Variants of an antibody Fv against ribosomal protein bS16

The starting design is an antibody Fv that lies across the strands and neighbouring loops of its target, small ribosomal subunit protein bS16. All structures and outcomes here are computed, and none has been confirmed by experiment.

Target sequence: MLKIRLARHGRKGRPFYRVVVQDSRNARDGRFVERVGHYDPLTDPATFEVDAERIKHWLSHGAQPTETVHRFLAKEGLIEPFQPKPRSKRAEAKKAAAAAAAAAASDE

Starting design: VH: EVQLVQSGAEVKKPGASVKVSCKASGYTFTSQEMHWVRQAPGQGLEWIGYIQPRYNKATYARKFQGRVTMTADTSTSTVYMELSSLRSEDTAVYYCARGNWLGPGAFGYWGQGTLVTVSS VL: DVQVTQSPSSLSASVGDRVTITCRSSQSFYASDGEYLFSWYLHKPGKAPQLLIYEASSRASGVPDRFSGSGSGTDFTLTISSLQPEDFATYYCQQTDRGISTFGQGTKVEIK

Here is the predicted structure of the unmutated complex.
């Protein structure tokens, strides 16, 4: 399974990350398929920069962002934001989330 | 194709202000930082600061703090750099530059430059 | 404040020569795998600067393999293995940390 994830490259006390596409079966080896961006949490505000065309490519080929990457990509407009699940009303939440996303897409 | 197109040359008197624009196209404007760099005649490249267009938030080099303001207009995909209290040593070509997503602070795309001349 | 000192300030060379330009930073920046936020640019009069090297040793897209970068800690080097006619220009190094960039003062490479 292909993942889009943050790979740490900073030293202790100086976090810095690359955004990589990686096969989860090879994650232990440190290998990745493609480097597609970076994240620097120490700028103000934090910097998240990706190659949008390569991100779209990998998403269309089934790559799954981690939760953290997903939130950043949603800010970029590259994927739909997460919708929290209600405790006992999963089916209604899925339908309501689709309706809310459609309404948000039509706002100016 | 990424393009950065800057406003035209300016001639100013000492004490005035100048506002240079940089219109971006070919990428998602809010996804990348925009930097400003200048080169005075016979001098090297000098970094002025950058703006994050998503937040309209800028960070400036210490030398320019208090005299420079950067803003972004997401509706036109344009960043602006305004330098006030101009002096003759502010005569320079001013560039906007966009980062390269491969390396933070690596400027892979540059505007054509805007000559600002400050003369009495 | 970070200062970056570049040397030499100018040099004369012939086509085919090996050229070496050095930069020294007043502060060390270190990534966990030895990579550094250190870049090299080529600049010709009347044109925008061109990125050659990023992260100390990675060539930018379309940059010929005669350009190489190396270095660690505070000392960084750009090498042109065999100078070509189009390589006569001014070269700048740049260090970046937390979004703040500092350029070296430049090295003018002139035809002998």
């Amino acid at each position: 399974m292909l993942k889009i994830r943050l790979a740490r490259h900073g030293r202790k006390g100086r976090p810095f990350y690359r955004v990589v596409v990686q096969d989860s079966r090879n994650a232990r080896d440190g290998r990745f398929v493609e480097r597609v961006g970076h994240y620097d949490p120490l700028t103000d505000p934090a910097t998240f920069e990706v190659d949008a065309e390569r991100i779209k490519h990998w998403l269309s080929h089934g790559a799954q962002p981690t939760e953290t990457v997903h939130r950043f990509l949603a800010k970029e407009g590259l994927i739909e934001p997460f919708q929290p699940k209600p405790r006992s009303k999963r089916a209604e939440a899925k339908k309501a989330a689709a309706a809310a996303a459609a309404a948000a897409a039509s706002d100016e | 194709e990424v393009q950065l197109v800057q406003s035209g040359a300016e001639v100013k008197k000492p004490g005035a202000s100048v506002k240079v624009s940089c219109k971006a196209s070919g990428y998602t404007f809010t996804s990348q930082e925009m930097h400003w760099v200048r080169q005075a005649p016979g001098q090297g490249l000098e970094w002025i600061g950058y703006i994050q267009p998503r937040y309209n938030k800028a960070t400036y080099a210490r030398k320019f703090q208090g005299r420079v303001t950067m803003t972004a207009d997401t509706s036109t995909s344009t960043v602006y750099m305004e330098l006030s209290s101009l002096r003759s040593e502010d005569t320079a070509v001013y560039y906007c530059a966009r980062g390269n997503w491969l390396g933070p602070g690596a400027f892979g795309y540059w505007g054509q430059g805007t000559l600002v001349t400050v003369s009495s | 404040d970070v200062q970056v000192t570049q040397s030499p300030s100018s040099l004369s060379a012939s086509v085919g020569d090996r050229v070496t330009i050095t930069c020294r930073s007043s502060q060390s920046f270190y990534a966990s795998d030895g990579e550094y936020l250190f870049s090299w640019y080529l600049h010709k009069p009347g044109k925008a600067p061109q990125l050659l090297i990023y992260e100390a040793s990675s060539r930018a897209s379309g940059v010929p393999d005669r350009f190489s970068g190396s270095g660690s800690g505070t000392d960084f080097t750009l090498t042109i293995s065999s100078l070509q006619p189009e390589d006569f220009a001014t070269y700048y190094c740049q260090q970046t940390d937390r979004g703040i960039s500092t350029f070296g003062q430049g090295t003018k490479v002139e035809i002998k």

Numbering is sequential along each chain. Binder residues are always marked heavy or light, and all others belong to the target.

The heavy chain faces a largely acidic surface, its first two CDRs reaching target D44, P45, T47, E49 and E76. CDR-H3 runs along the strand from R35 to H38 and also meets F16, V50 and D51. The light chain covers a basic patch, setting carboxylates against target R14, R18 and R35.

1. The predicted affinity with heavy W101->P is improved. The tryptophan lies over target R35, V36, G37, V50 and D51 and hydrogen bonds to D51. Proline keeps the backbone hydrogen bond to H38 and settles against E49, V50 and D51, while heavy L102 takes up V36. Its ring may steady CDR-H3, or the smaller residue may simply fit better. This variant becomes the running best.

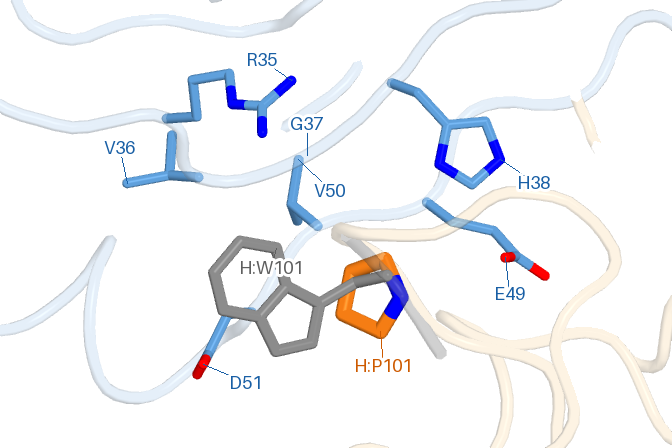
Heavy W101->P beside target R35 to H38 and E49 to D51, with the old side chain gray, the new one orange and target residues blue. Only one of the repeated predictions is pictured each time, with dashes for its possible hydrogen bonds; the text counts only contacts that most of the models share.

2. If the binder takes on heavy T59->I, its modelled engagement is impaired. Either residue only grazes target D44, and heavy Q52 even gains a hydrogen bond to T47, so the contacts do not explain the loss. The threonine stays.

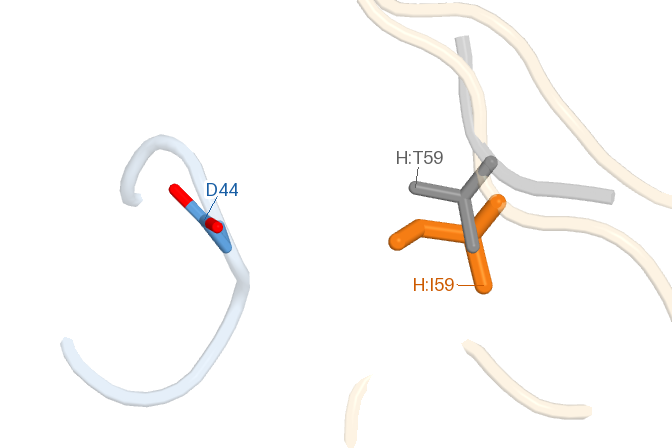
Heavy T59->I near target D44.

3. In this binder, light G99->N is predicted to reduce binding sharply. The glycine sits in CDR-L3, just within reach of target T43, and with asparagine the complex can no longer be placed reliably. The loop may need glycine's backbone freedom or lack room for a side chain. The change is dropped.

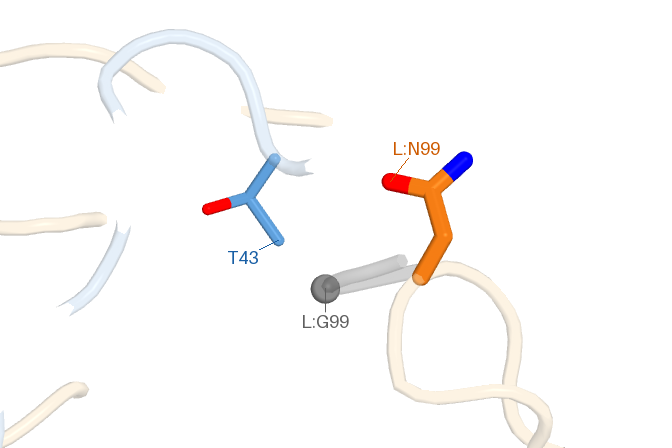
Light G99->N near target T43.

4. The computed binding call for light R98->W is a large loss. Arginine rests against target L42, despite the like charge of R14 nearby. The tryptophan variant gives no dependable binding geometry, so we can only suspect that a rigid, bulky ring fails to fit where a flexible chain does. Arginine is retained.

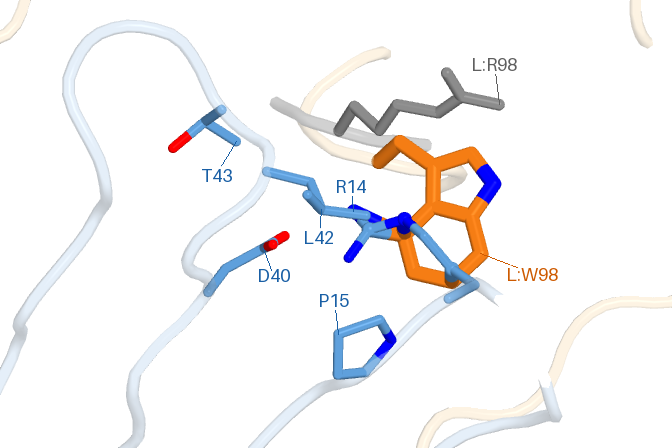
Light R98->W among target R14, P15, D40, L42 and T43.

5. Predicted affinity improves with heavy N100->S. Asparagine only skirts target H38 and E49, whereas serine makes a backbone hydrogen bond to H38, taking over that role from heavy P101. Heavy L102 trades its V36 contact for a backbone hydrogen bond to R35, and heavy S31 gains a hydrogen bond to E76. The smaller side chain probably lets the loop reseat along the strand. It joins heavy P101 in the running best.

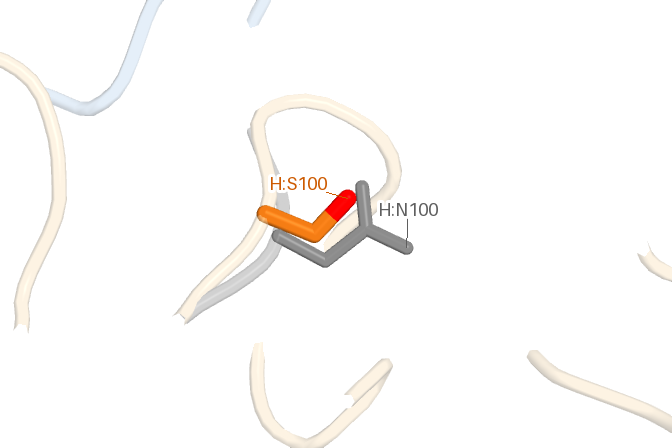
Heavy N100->S, with no target residue close enough to be drawn.

6. With heavy T30->R, engagement is expected to weaken. Threonine lies at the fringe of target E76, and arginine only brushes K75 and E76, forming no salt bridge. Placing a positive charge near K75 may be the cost, though the evidence is thin. Light E35 gains a salt bridge to R18 and light R98 a contact with L42, but these do not compensate, and threonine stays.

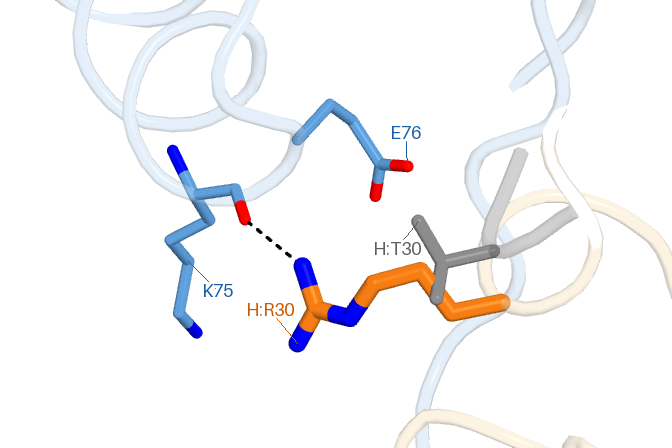
Heavy T30->R near target K75 and E76.

7. Light Y54->A greatly reduces predicted binding. This framework tyrosine has only glancing contact with target R35, yet without it the docking becomes uncertain. It may support its neighbours, including light E55, which pairs with R18 and R35. The tyrosine is kept.

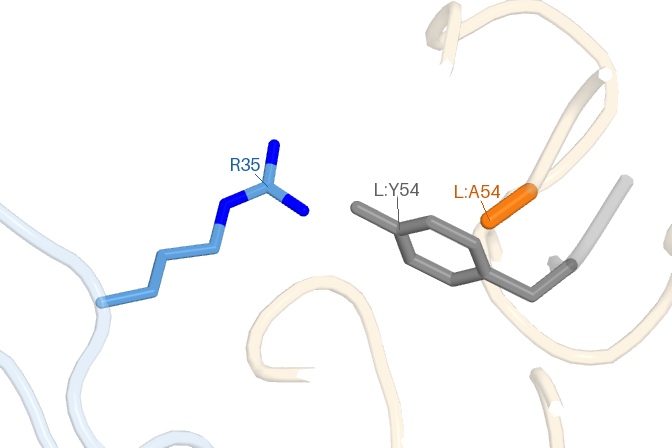
Light Y54->A near target R35.

8. For light G99->S, the modelled result is a loss of binding. Serine makes no consistent target contact in place of glycine's faint one with T43. Light R98 picks up the P15 backbone and F16, and light E35 pairs with R18, while heavy S31 loses a hydrogen bond to E76. The penalty is milder than in round 3, consistent with a site that has little room. Glycine remains.

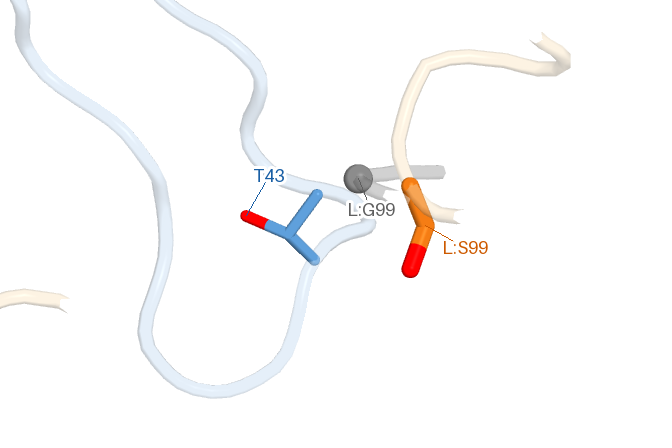
Light G99->S near target T43.

9. Computed affinity is essentially unaltered by heavy Y55->R. Both side chains lean on target P45. Arginine brings its charge close to K75, heavy Q52 gains a hydrogen bond to T47, and heavy S31 loses one to E76. The P45 contact seems not to need an aromatic ring, but the running best stands.

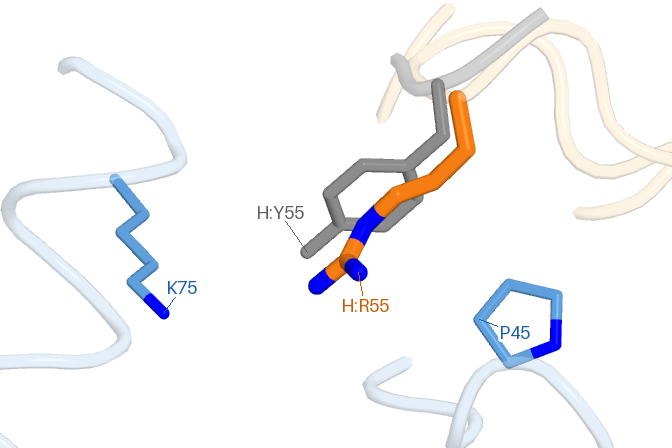
Heavy Y55->R beside target P45 and K75.

10. If the binder takes on heavy P104->I, its predicted engagement is severely impaired. Isoleucine covers target F16 and H38 as proline does. Heavy P101 regains its backbone bond to H38 and light E35 pairs with R18, while heavy S31 loses a hydrogen bond to E76. That same loss is tolerated in round 9, so the contacts do not account for so large a drop. Proline stays.

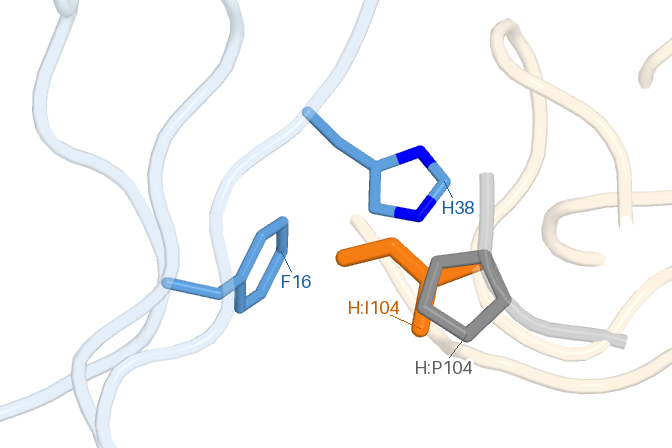
Heavy P104->I against target F16 and H38.

11. In this binder, heavy E33->N boosts predicted binding. The glutamate hydrogen bonds to target T47 and holds E49 through packing and a backbone hydrogen bond, but it also puts two negative charges together. Asparagine keeps those contacts without the charge, so relief of repulsion is the likely explanation. Elsewhere, heavy T30 bonds to E76, light S32 to the H9 backbone, and light E35 pairs with R18. The change is carried into the running best.

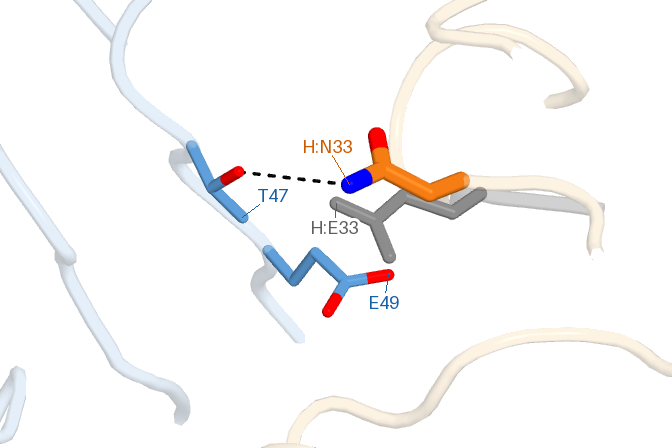
Heavy E33->N beside target T47 and E49.

12. The computed call for heavy Y55->L is no real change in binding. Leucine takes over the contact with target P45, again suggesting that several kinds of hydrocarbon surface will serve. The links from light S32 to H9 and light E35 to R18 disappear at no evident net cost. Tyrosine is retained.

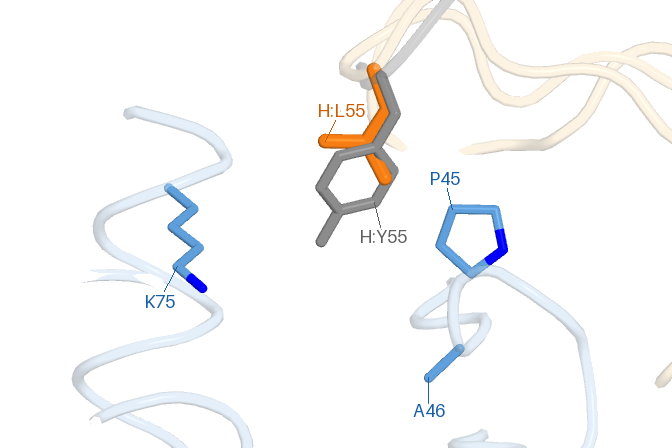
Heavy Y55->L near target P45, A46 and K75.

13. Predicted affinity holds about level with light R98->K. Lysine preserves the contact with target L42, and the close approach of like charges at R14 goes away without apparent benefit. Taken with round 4, this suggests that a slender, flexible chain suits the site. The running best keeps arginine.

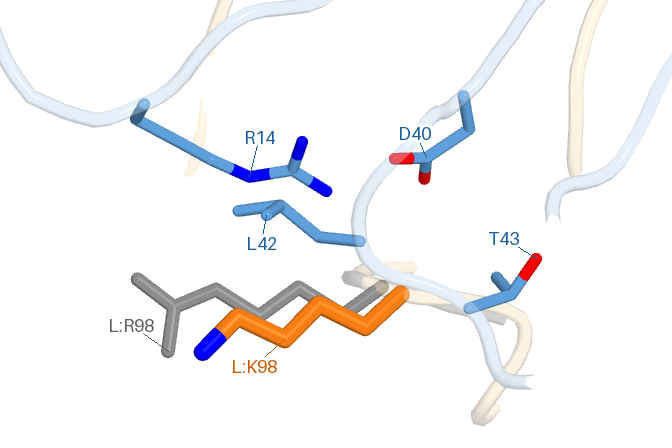
Light R98->K among target R14, D40, L42 and T43.

14. With heavy S31->G, engagement is expected to be preserved. The backbone hydrogen bond to target E76 survives, while those from the serine hydroxyl and heavy T30 are lost. They appear to add little, perhaps because water competes for the same groups. The change is not adopted.

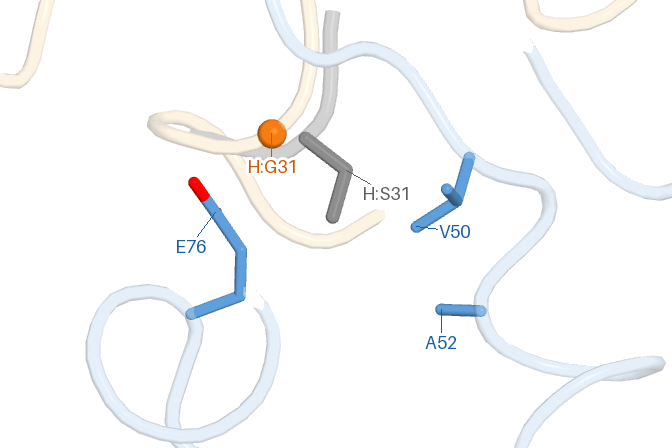
Heavy S31->G near target V50, A52 and E76.

15. Light A31->K does not appreciably alter modelled binding. Alanine is marginally in contact with target H9, and lysine just as marginally with G10, finding no acidic partner on the target. Light S32 loses its backbone bond to H9, and the running best stays as it is.

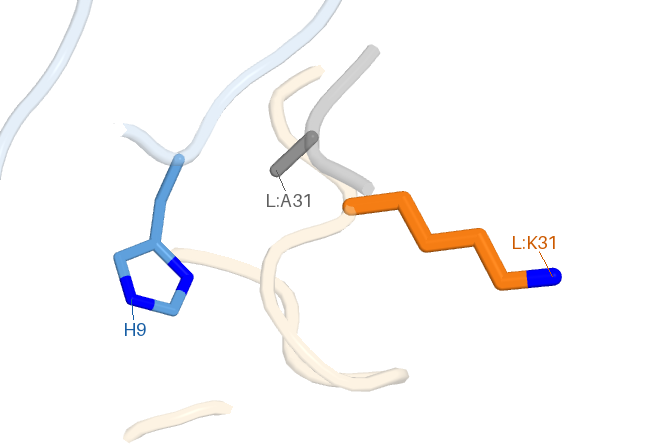
Light A31->K near target H9.

16. The prediction for heavy S31->Y is a loss of binding. Tyrosine spreads over target A52, E76 and L78 and bonds to the E76 backbone, but the serine's backbone and side-chain bonds to E76 go, as does that of heavy T30. Since glycine is tolerated, the likelier cause is bulk displacing the binder's backbone, rather than the missing hydroxyl. Serine stays.

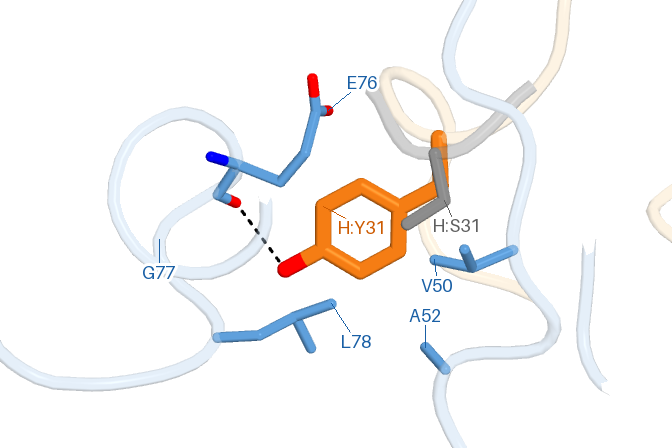
Heavy S31->Y among target V50, A52, E76, G77 and L78.

17. Computed affinity is about the same with heavy P104->Y. Tyrosine still covers target F16 and H38, and adds packing and a hydrogen bond at D40. Heavy P101 bonds to H38, heavy L102 meets R35 and light L37 meets F16, but heavy N33 lets go of T47 and light S32 of H9. Gains and losses seem to cancel, and proline is kept.

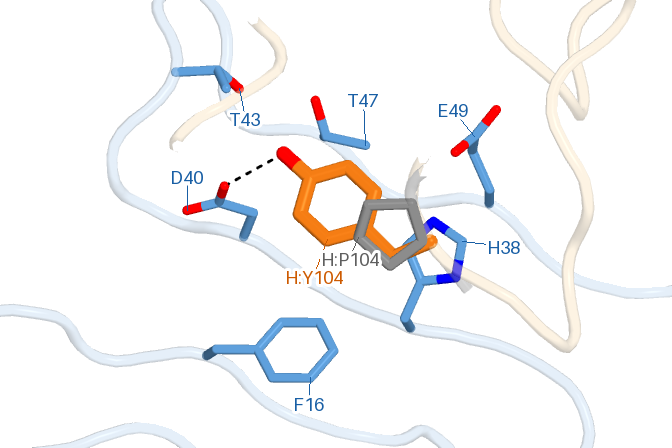
Heavy P104->Y among target F16, H38, D40, T43, T47 and E49.

18. If the running best now takes on heavy P104->I, its predicted engagement is preserved. Isoleucine again matches proline's contacts with target F16 and H38, while heavy P101 gains a backbone bond to H38 and light S32 loses its bond to H9. The background differs from round 10 only by heavy E33->N, so tolerance here appears to depend on that residue. The change is not carried forward.

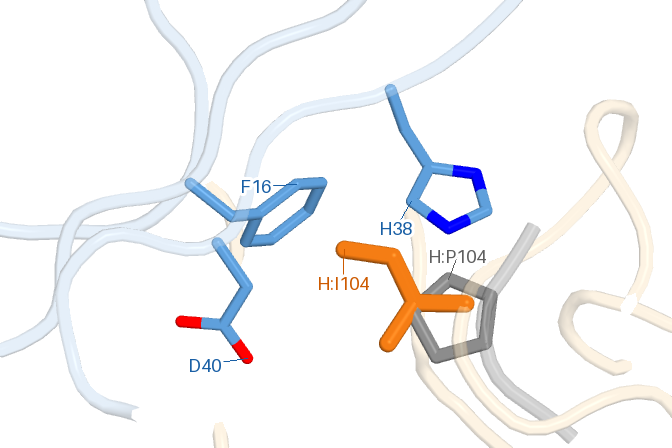
Heavy P104->I beside target F16, H38 and D40.

The best design overall is the one from round 11, heavy W101->P/N100->S/E33->N. It is predicted to bind far better than the start, and its interface is modelled with confidence.

Final design: VH: EVQLVQSGAEVKKPGASVKVSCKASGYTFTSQNMHWVRQAPGQGLEWIGYIQPRYNKATYARKFQGRVTMTADTSTSTVYMELSSLRSEDTAVYYCARGSPLGPGAFGYWGQGTLVTVSS VL: DVQVTQSPSSLSASVGDRVTITCRSSQSFYASDGEYLFSWYLHKPGKAPQLLIYEASSRASGVPDRFSGSGSGTDFTLTISSLQPEDFATYYCQQTDRGISTFGQGTKVEIK

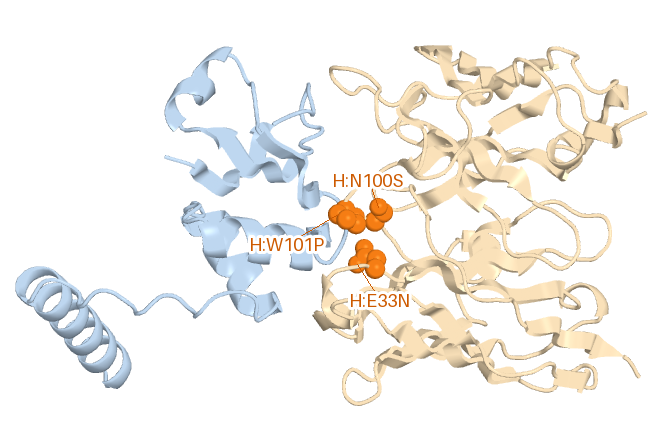
The final complex, with the target pale blue, the binder pale orange and the side chains that differ from the start as orange spheres.

The predictions favor a compact CDR-H3 against this target's strands: heavy S100 offering its backbone to H38, heavy P101 over V50 and D51, and heavy P104 over F16 and H38. Opposite T47 and E49 they prefer neutral, polar heavy N33 to an acid, and with it in place heavy position 104 also accepts isoleucine or tyrosine. Target E76 pairs with heavy R54 and suits a small residue at heavy position 31, while P45 accepts tyrosine, leucine or arginine at heavy position 55.

Across the basic patch, the modelled interface uses light E35, light E55 and light D97 against R18, R35 and R14, although no round varies these acids. The predictions favor keeping light G99 and light Y54, slight as their contacts are, and a flexible arginine or lysine at light position 98 against L42. They disfavor large aromatics at light position 98 or heavy position 31, arginine at heavy position 30 and isoleucine at heavy position 59.